User: The target is a DUF3617 domain-containing protein from Allosphingosinicella indica: MKLHWMGAATALALLTSCGDKAADAPKGEMTAKEVAAEMSSIELEPGQWEMTQEIVEASAPGMPEAALAQMRGQKTTVQSCITPEQAKKPDADFFAGQQNKGCKYEDFSMAGGKVRGKVTCTGGDMPGTMTMAMAGTYGASAYDMTMDMQMVPAAGADAPGAMAFKSHTTGRRVGQCAPGGQG

The starting minibinder is: MVKAALFLAIRAVEPLLNILDAFEEALNNNPEVSPEAREAYREYVEKLMRYGREKLRELEEAERRNS

How does it sit?

Reply: Its two helices lie against a methionine-rich sheet and nearby loops. On helix 1, binder Phe7, Leu16, Ile19 and Phe23 meet hydrophobic target side chains. On helix 2, binder Tyr41 and Tyr44 hydrogen-bond to the target's backbone. All structures and outcomes here are computed, not measured.

User: Suppose the first step introduces K3Q, L6V, L16Q and L59E. What happens to binding?

Reply: It is predicted to weaken. The pose changes, and the polar replacements at binder positions 16 and 59 lose hydrophobic contacts with target Met130, Met149 and Phe94.

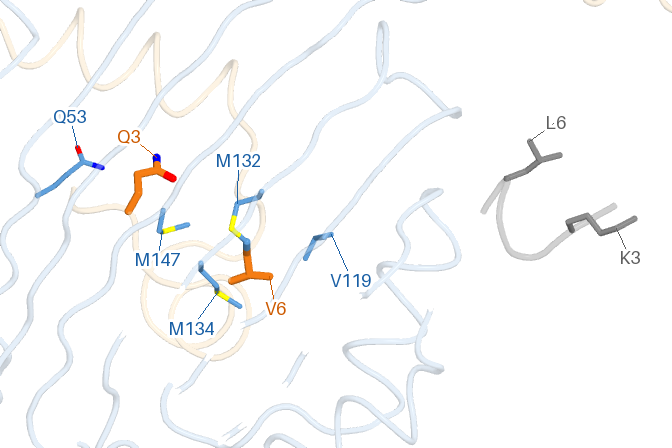
K3Q and L6V near target Met132 and Met134, old binder overlaid on the new pose, with old side chains gray, new orange and target residues blue. Throughout, dashed lines are the polar contacts of just the one model drawn; the text follows the consensus of the predictions, so the two can differ.

User: Give a verdict on L8I, R11K, N18M and Y44N: tighter, looser or the same?

Reply: Looser, by prediction. Binder Asn44 cannot cover target Met151, Pro153 and Met163 as the tyrosine does, and Met18 gives up the hydrogen bond to target Gln53.

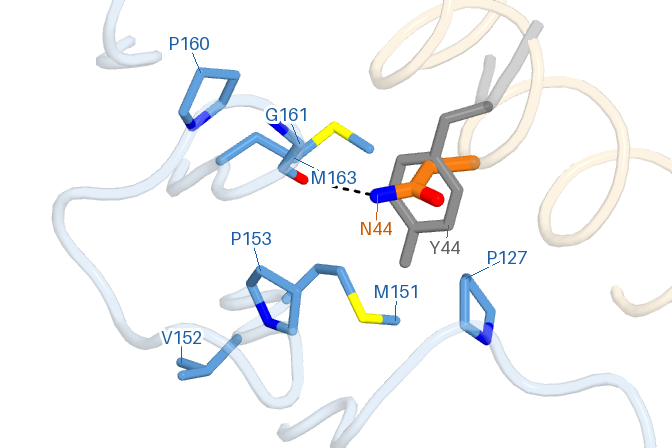
Y44N near target Pro127, Met151 and Gly161.

User: Do L8W, E14N, A22W and Y44W help or harm?

Reply: They are predicted to harm greatly. No reliable pose emerges, so contacts cannot explain it; crowding by the tryptophans is one possibility.

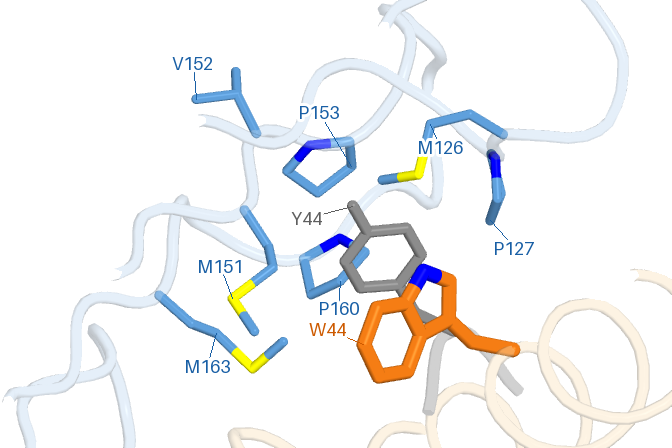
Y44W near target Pro127 and Met151, overlaid on the earlier pose.

User: Evaluate L27I, Y41L, L48Q and E63P: better, worse or equivalent?

Reply: A far worse binder, as modelled. Binder Leu41 loses tyrosine's hydrogen bond to the target's Pro61 backbone, while polar Gln48 leaves target Met126 and Met151. Proline may also disturb helix 2.

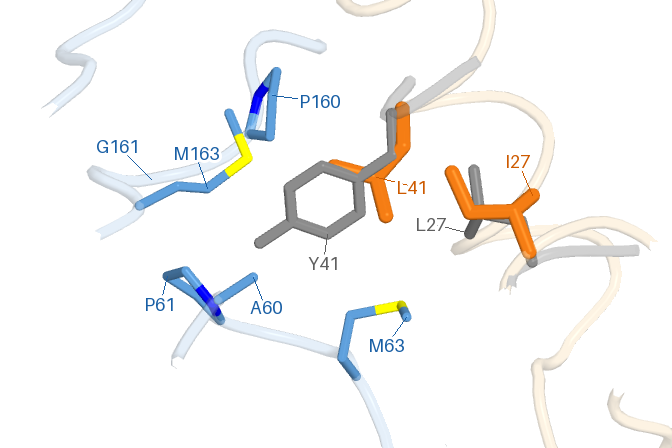
Y41L and L27I near target Pro61, Met63 and Pro160.

User: What would L6F, A22E, N29S and E58Y do?

Reply: Probably little. Binder Glu22 reaches target Ile55 and Gln74, while Tyr58 trades a salt bridge with target Lys101 for contact with Phe94. The start remains the baseline.

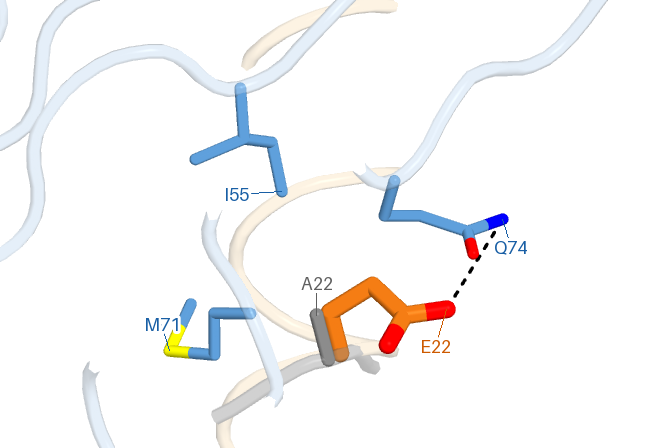
A22E near target Ile55, Met71 and Gln74.

User: Your verdict on A4L, V33A, A40E and Y44W?

Reply: Looser, in the prediction. Binder Ala33 no longer reaches target Met63. Trp44 keeps the backbone hydrogen bond to target Pro127 but shifts its packing from Pro127 and Pro160 toward Val152 and Ala159.

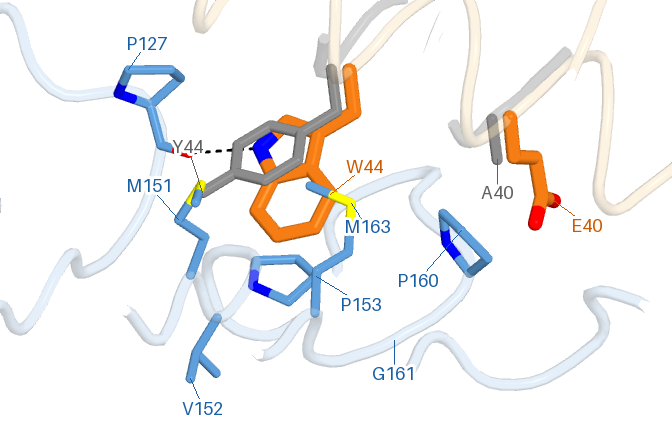
Y44W and A40E near target Pro127, Val152 and Pro160.

User: Tell me plainly whether N18H, F23P, Y41R and E54L help.

Reply: They harm predicted binding severely, leaving no dependable pose. Proline plausibly disrupts helix 1, besides removing the binder ring that contacts target Met63, Met71 and Phe165.

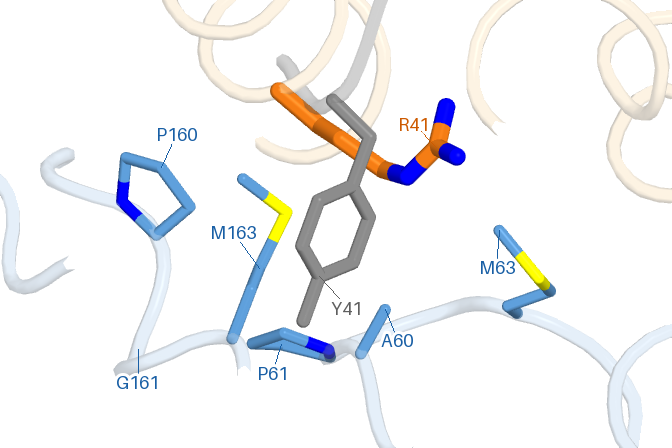
Y41R near target Pro61, Met63 and Pro160.

User: Is a binder with K3N, F7S, A9G and A22E better, worse or equivalent?

Reply: Equivalent, as computed. Binder Ser7 abandons target Leu44, Met51 and Ile82, but the pose shifts and Asn3 hydrogen-bonds to the target's Gln86 backbone, perhaps compensating.

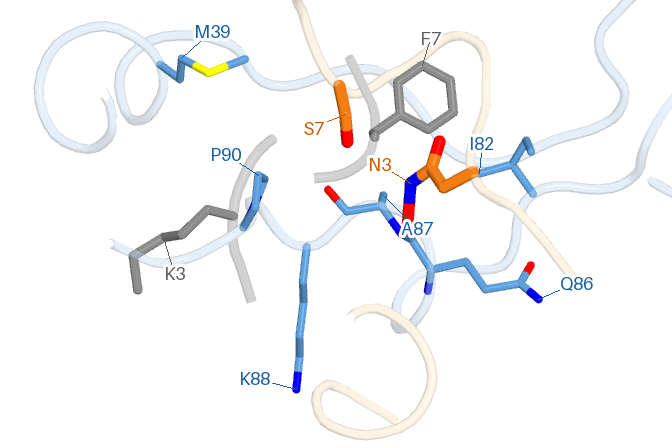
K3N and F7S near target Gln86 and Pro90, old binder overlaid on the new pose.

User: Suppose the next step brings V2H, A4Q, L27V and Y41R.

Reply: Binding would likely weaken sharply. Binder Arg41 still hydrogen-bonds to the target's Pro61 backbone but loses packing against Pro61 and Met163, suggesting the ring matters. Binder Phe7 also slips off target Leu44 and Met51.

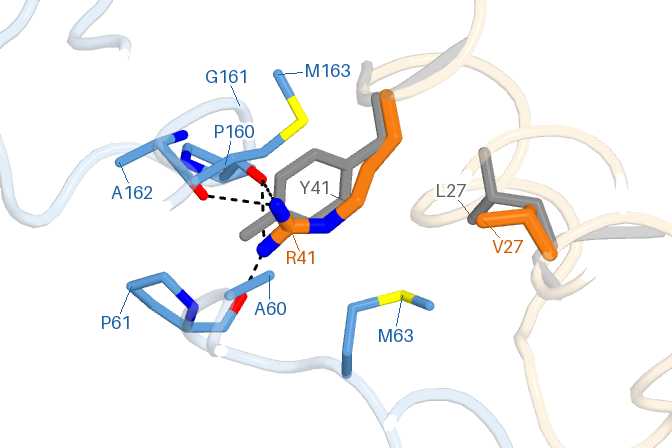
Y41R and L27V near target Pro61, Met63 and Met163.

User: Tighter or looser with A4Q, R11F, L16V and F23Y?

Reply: Much looser, the prediction says. Binder Phe11 cannot hydrogen-bond to target Ser80, Val16 loses target Met130, and Tyr23 loses target Phe165. The added hydroxyl may suit that greasy patch poorly.

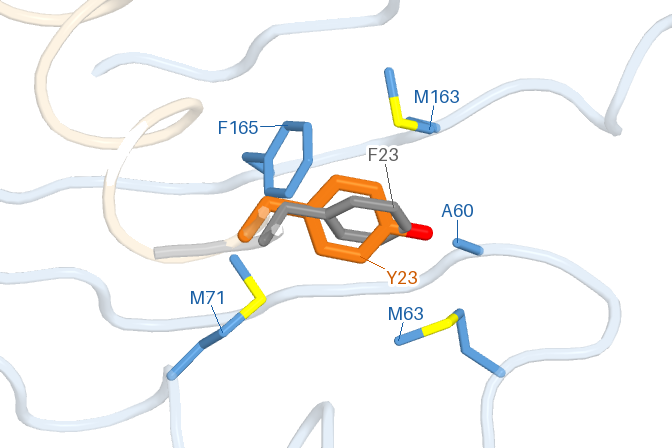
F23Y near target Met63, Met71 and Phe165.

User: Do A5G, F7W, I19V and K55R help or harm?

Reply: They help predicted binding and form the new baseline. Binder Trp7 keeps phenylalanine's partners and adds target Trp49, Tyr143 and a hydrogen bond to Ser80, as a larger ring with an NH group can. Binder Arg55 forms a salt bridge with target Asp125. Either may contribute; neither is tested alone.

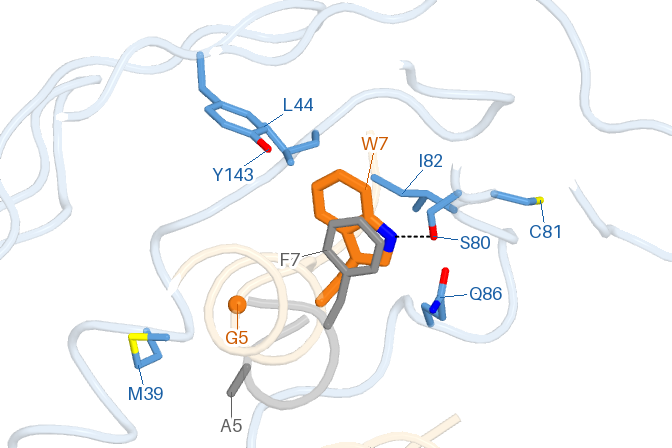
F7W and A5G near target Leu44, Ser80 and Tyr143.

User: Evaluate K3D, R11I, L20G and N30L.

Reply: A worse binder, by prediction. Reversing the charge at binder position 3 removes a salt bridge with target Glu43. Binder Ile11 and Leu30 forfeit hydrogen bonds to target Ser80 and Gln70.

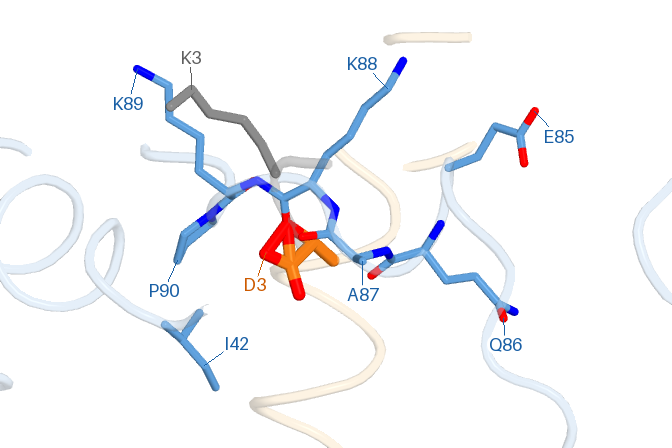
K3D near target Gln86 and Ala87, old binder overlaid on the new pose.

User: What happens with P15E, N30H, A37T and E63Q?

Reply: Binding would likely improve, so these join the baseline. Binder Glu15 hydrogen-bonds to target Gln53, Ser167 and Thr169, where proline only packs against the sheet; replacing proline may also steady the helix. Binder Thr37 adds a hydrogen bond to the target's Gly62 backbone.

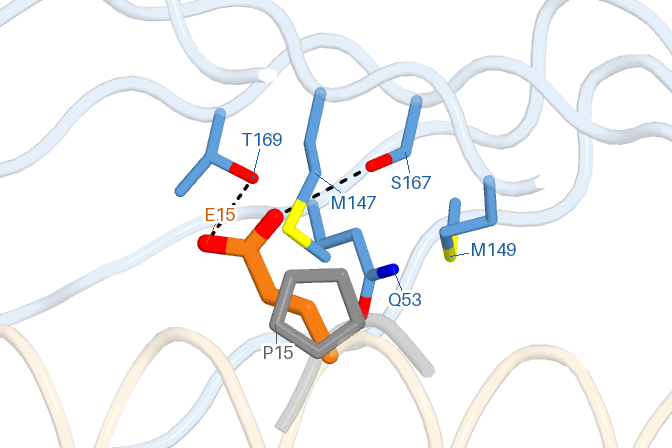
P15E near target Gln53, Ser167 and Thr169.

User: Give a verdict on A12T, L16A, L48V and L59A.

Reply: About the same, as modelled. The smaller binder residues stay hydrophobic and in contact: Ala16 with target Met149, Val48 with target Met126 and Met151, and Ala59 with target Phe94.

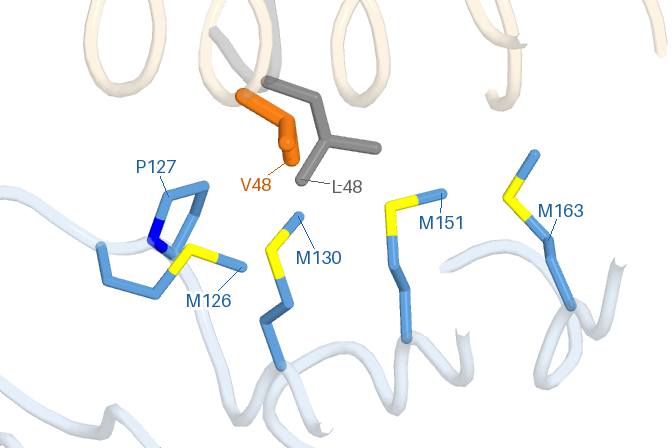
L48V near target Met126, Pro127 and Met151.

User: Do M1R, R11Q, Y44F and Y51W help or harm?

Reply: Neither, in the prediction. Binder Phe44 still covers target Pro127, Pro153 and Met163, so the hydroxyl seems dispensable. Binder Gln11 loses the hydrogen bond to target Ser80, which therefore looks nonessential here.

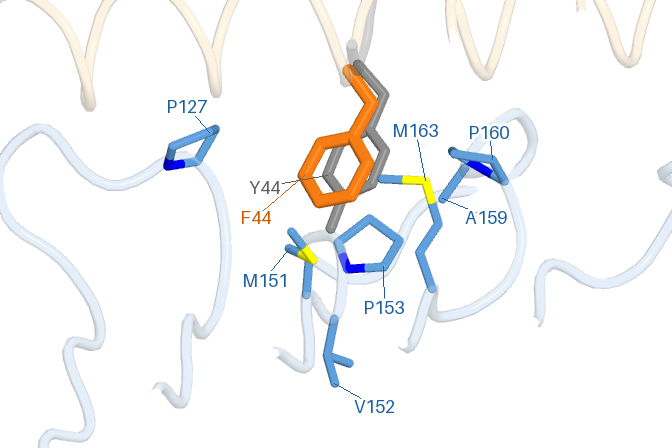
Y44F near target Pro127, Pro153 and Met163.

User: Better, worse or equivalent with E15D, E32R, R55K and A62I?

Reply: Equivalent, as computed. The shorter binder Asp15 keeps target Gln53 and Thr169 but misses Ser167. Binder Lys55 loses the salt bridge to target Asp125, while Ile62 gains packing against target Phe94.

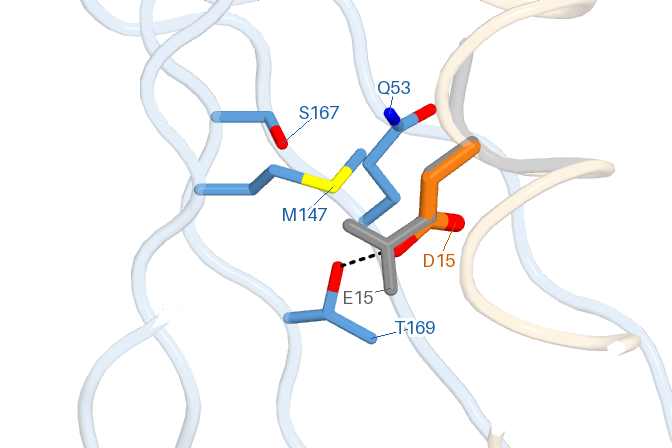
E15D near target Gln53, Ser167 and Thr169.

User: Suppose A40F, Y51M, E54S and E58F are introduced.

Reply: Probably little change. Binder Met51 keeps tyrosine's contacts with target Asp125, Met126 and Met130, and Phe58 swaps polar bonds for packing against target Phe94.

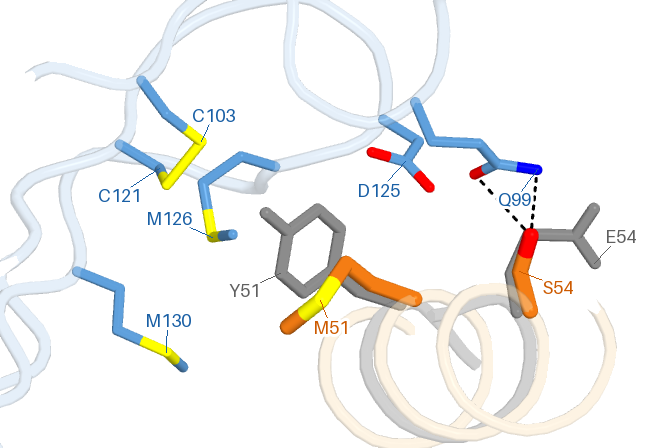
Y51M and E54S near target Asp125, Met126 and Met130.

User: Which design comes out best?

Reply: The one carrying A5G, F7W, I19V, K55R, P15E, N30H, A37T and E63Q, which has a confidently predicted interface: MVKAGLWLAIRAVEELLNVLDAFEEALNNHPEVSPETREAYREYVEKLMRYGRERLRELEEAQRRNS

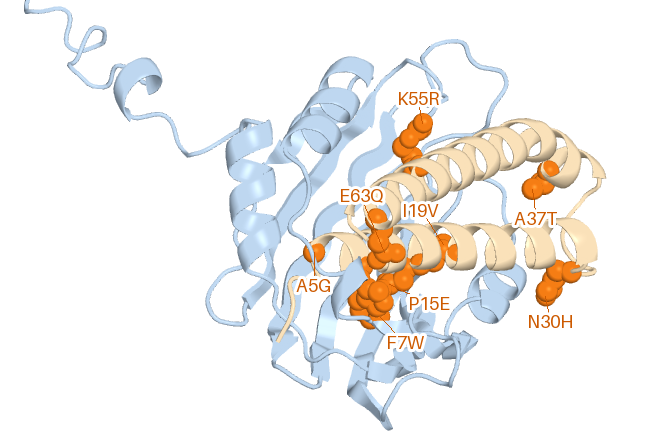
The final complex, target pale blue and binder pale orange, with side chains changed from the start as orange spheres.

User: What does this target want from a binder?

Reply: The predictions favor a hydrophobic face with well-placed hydrogen bonds, though grouped edits make each position's role an inference. On helix 1, they favor tryptophan at binder position 7 beside target Trp49 and Ser80, an acidic residue at 15 facing target Gln53 and Thr169, and Phe23 among the target's methionines. On helix 2, they favor Tyr41 against target Pro61, tyrosine or phenylalanine at 44, and a nonpolar residue at 48. Binder positions 51 and 58 appear tolerant.

Changes to avoid, since they appear only in designs predicted to be worse, include replacing binder Phe23 or Tyr41, glutamine at 16 or 48, hydrophobic residues at 11, asparagine or tryptophan at 44, and new prolines in the helices.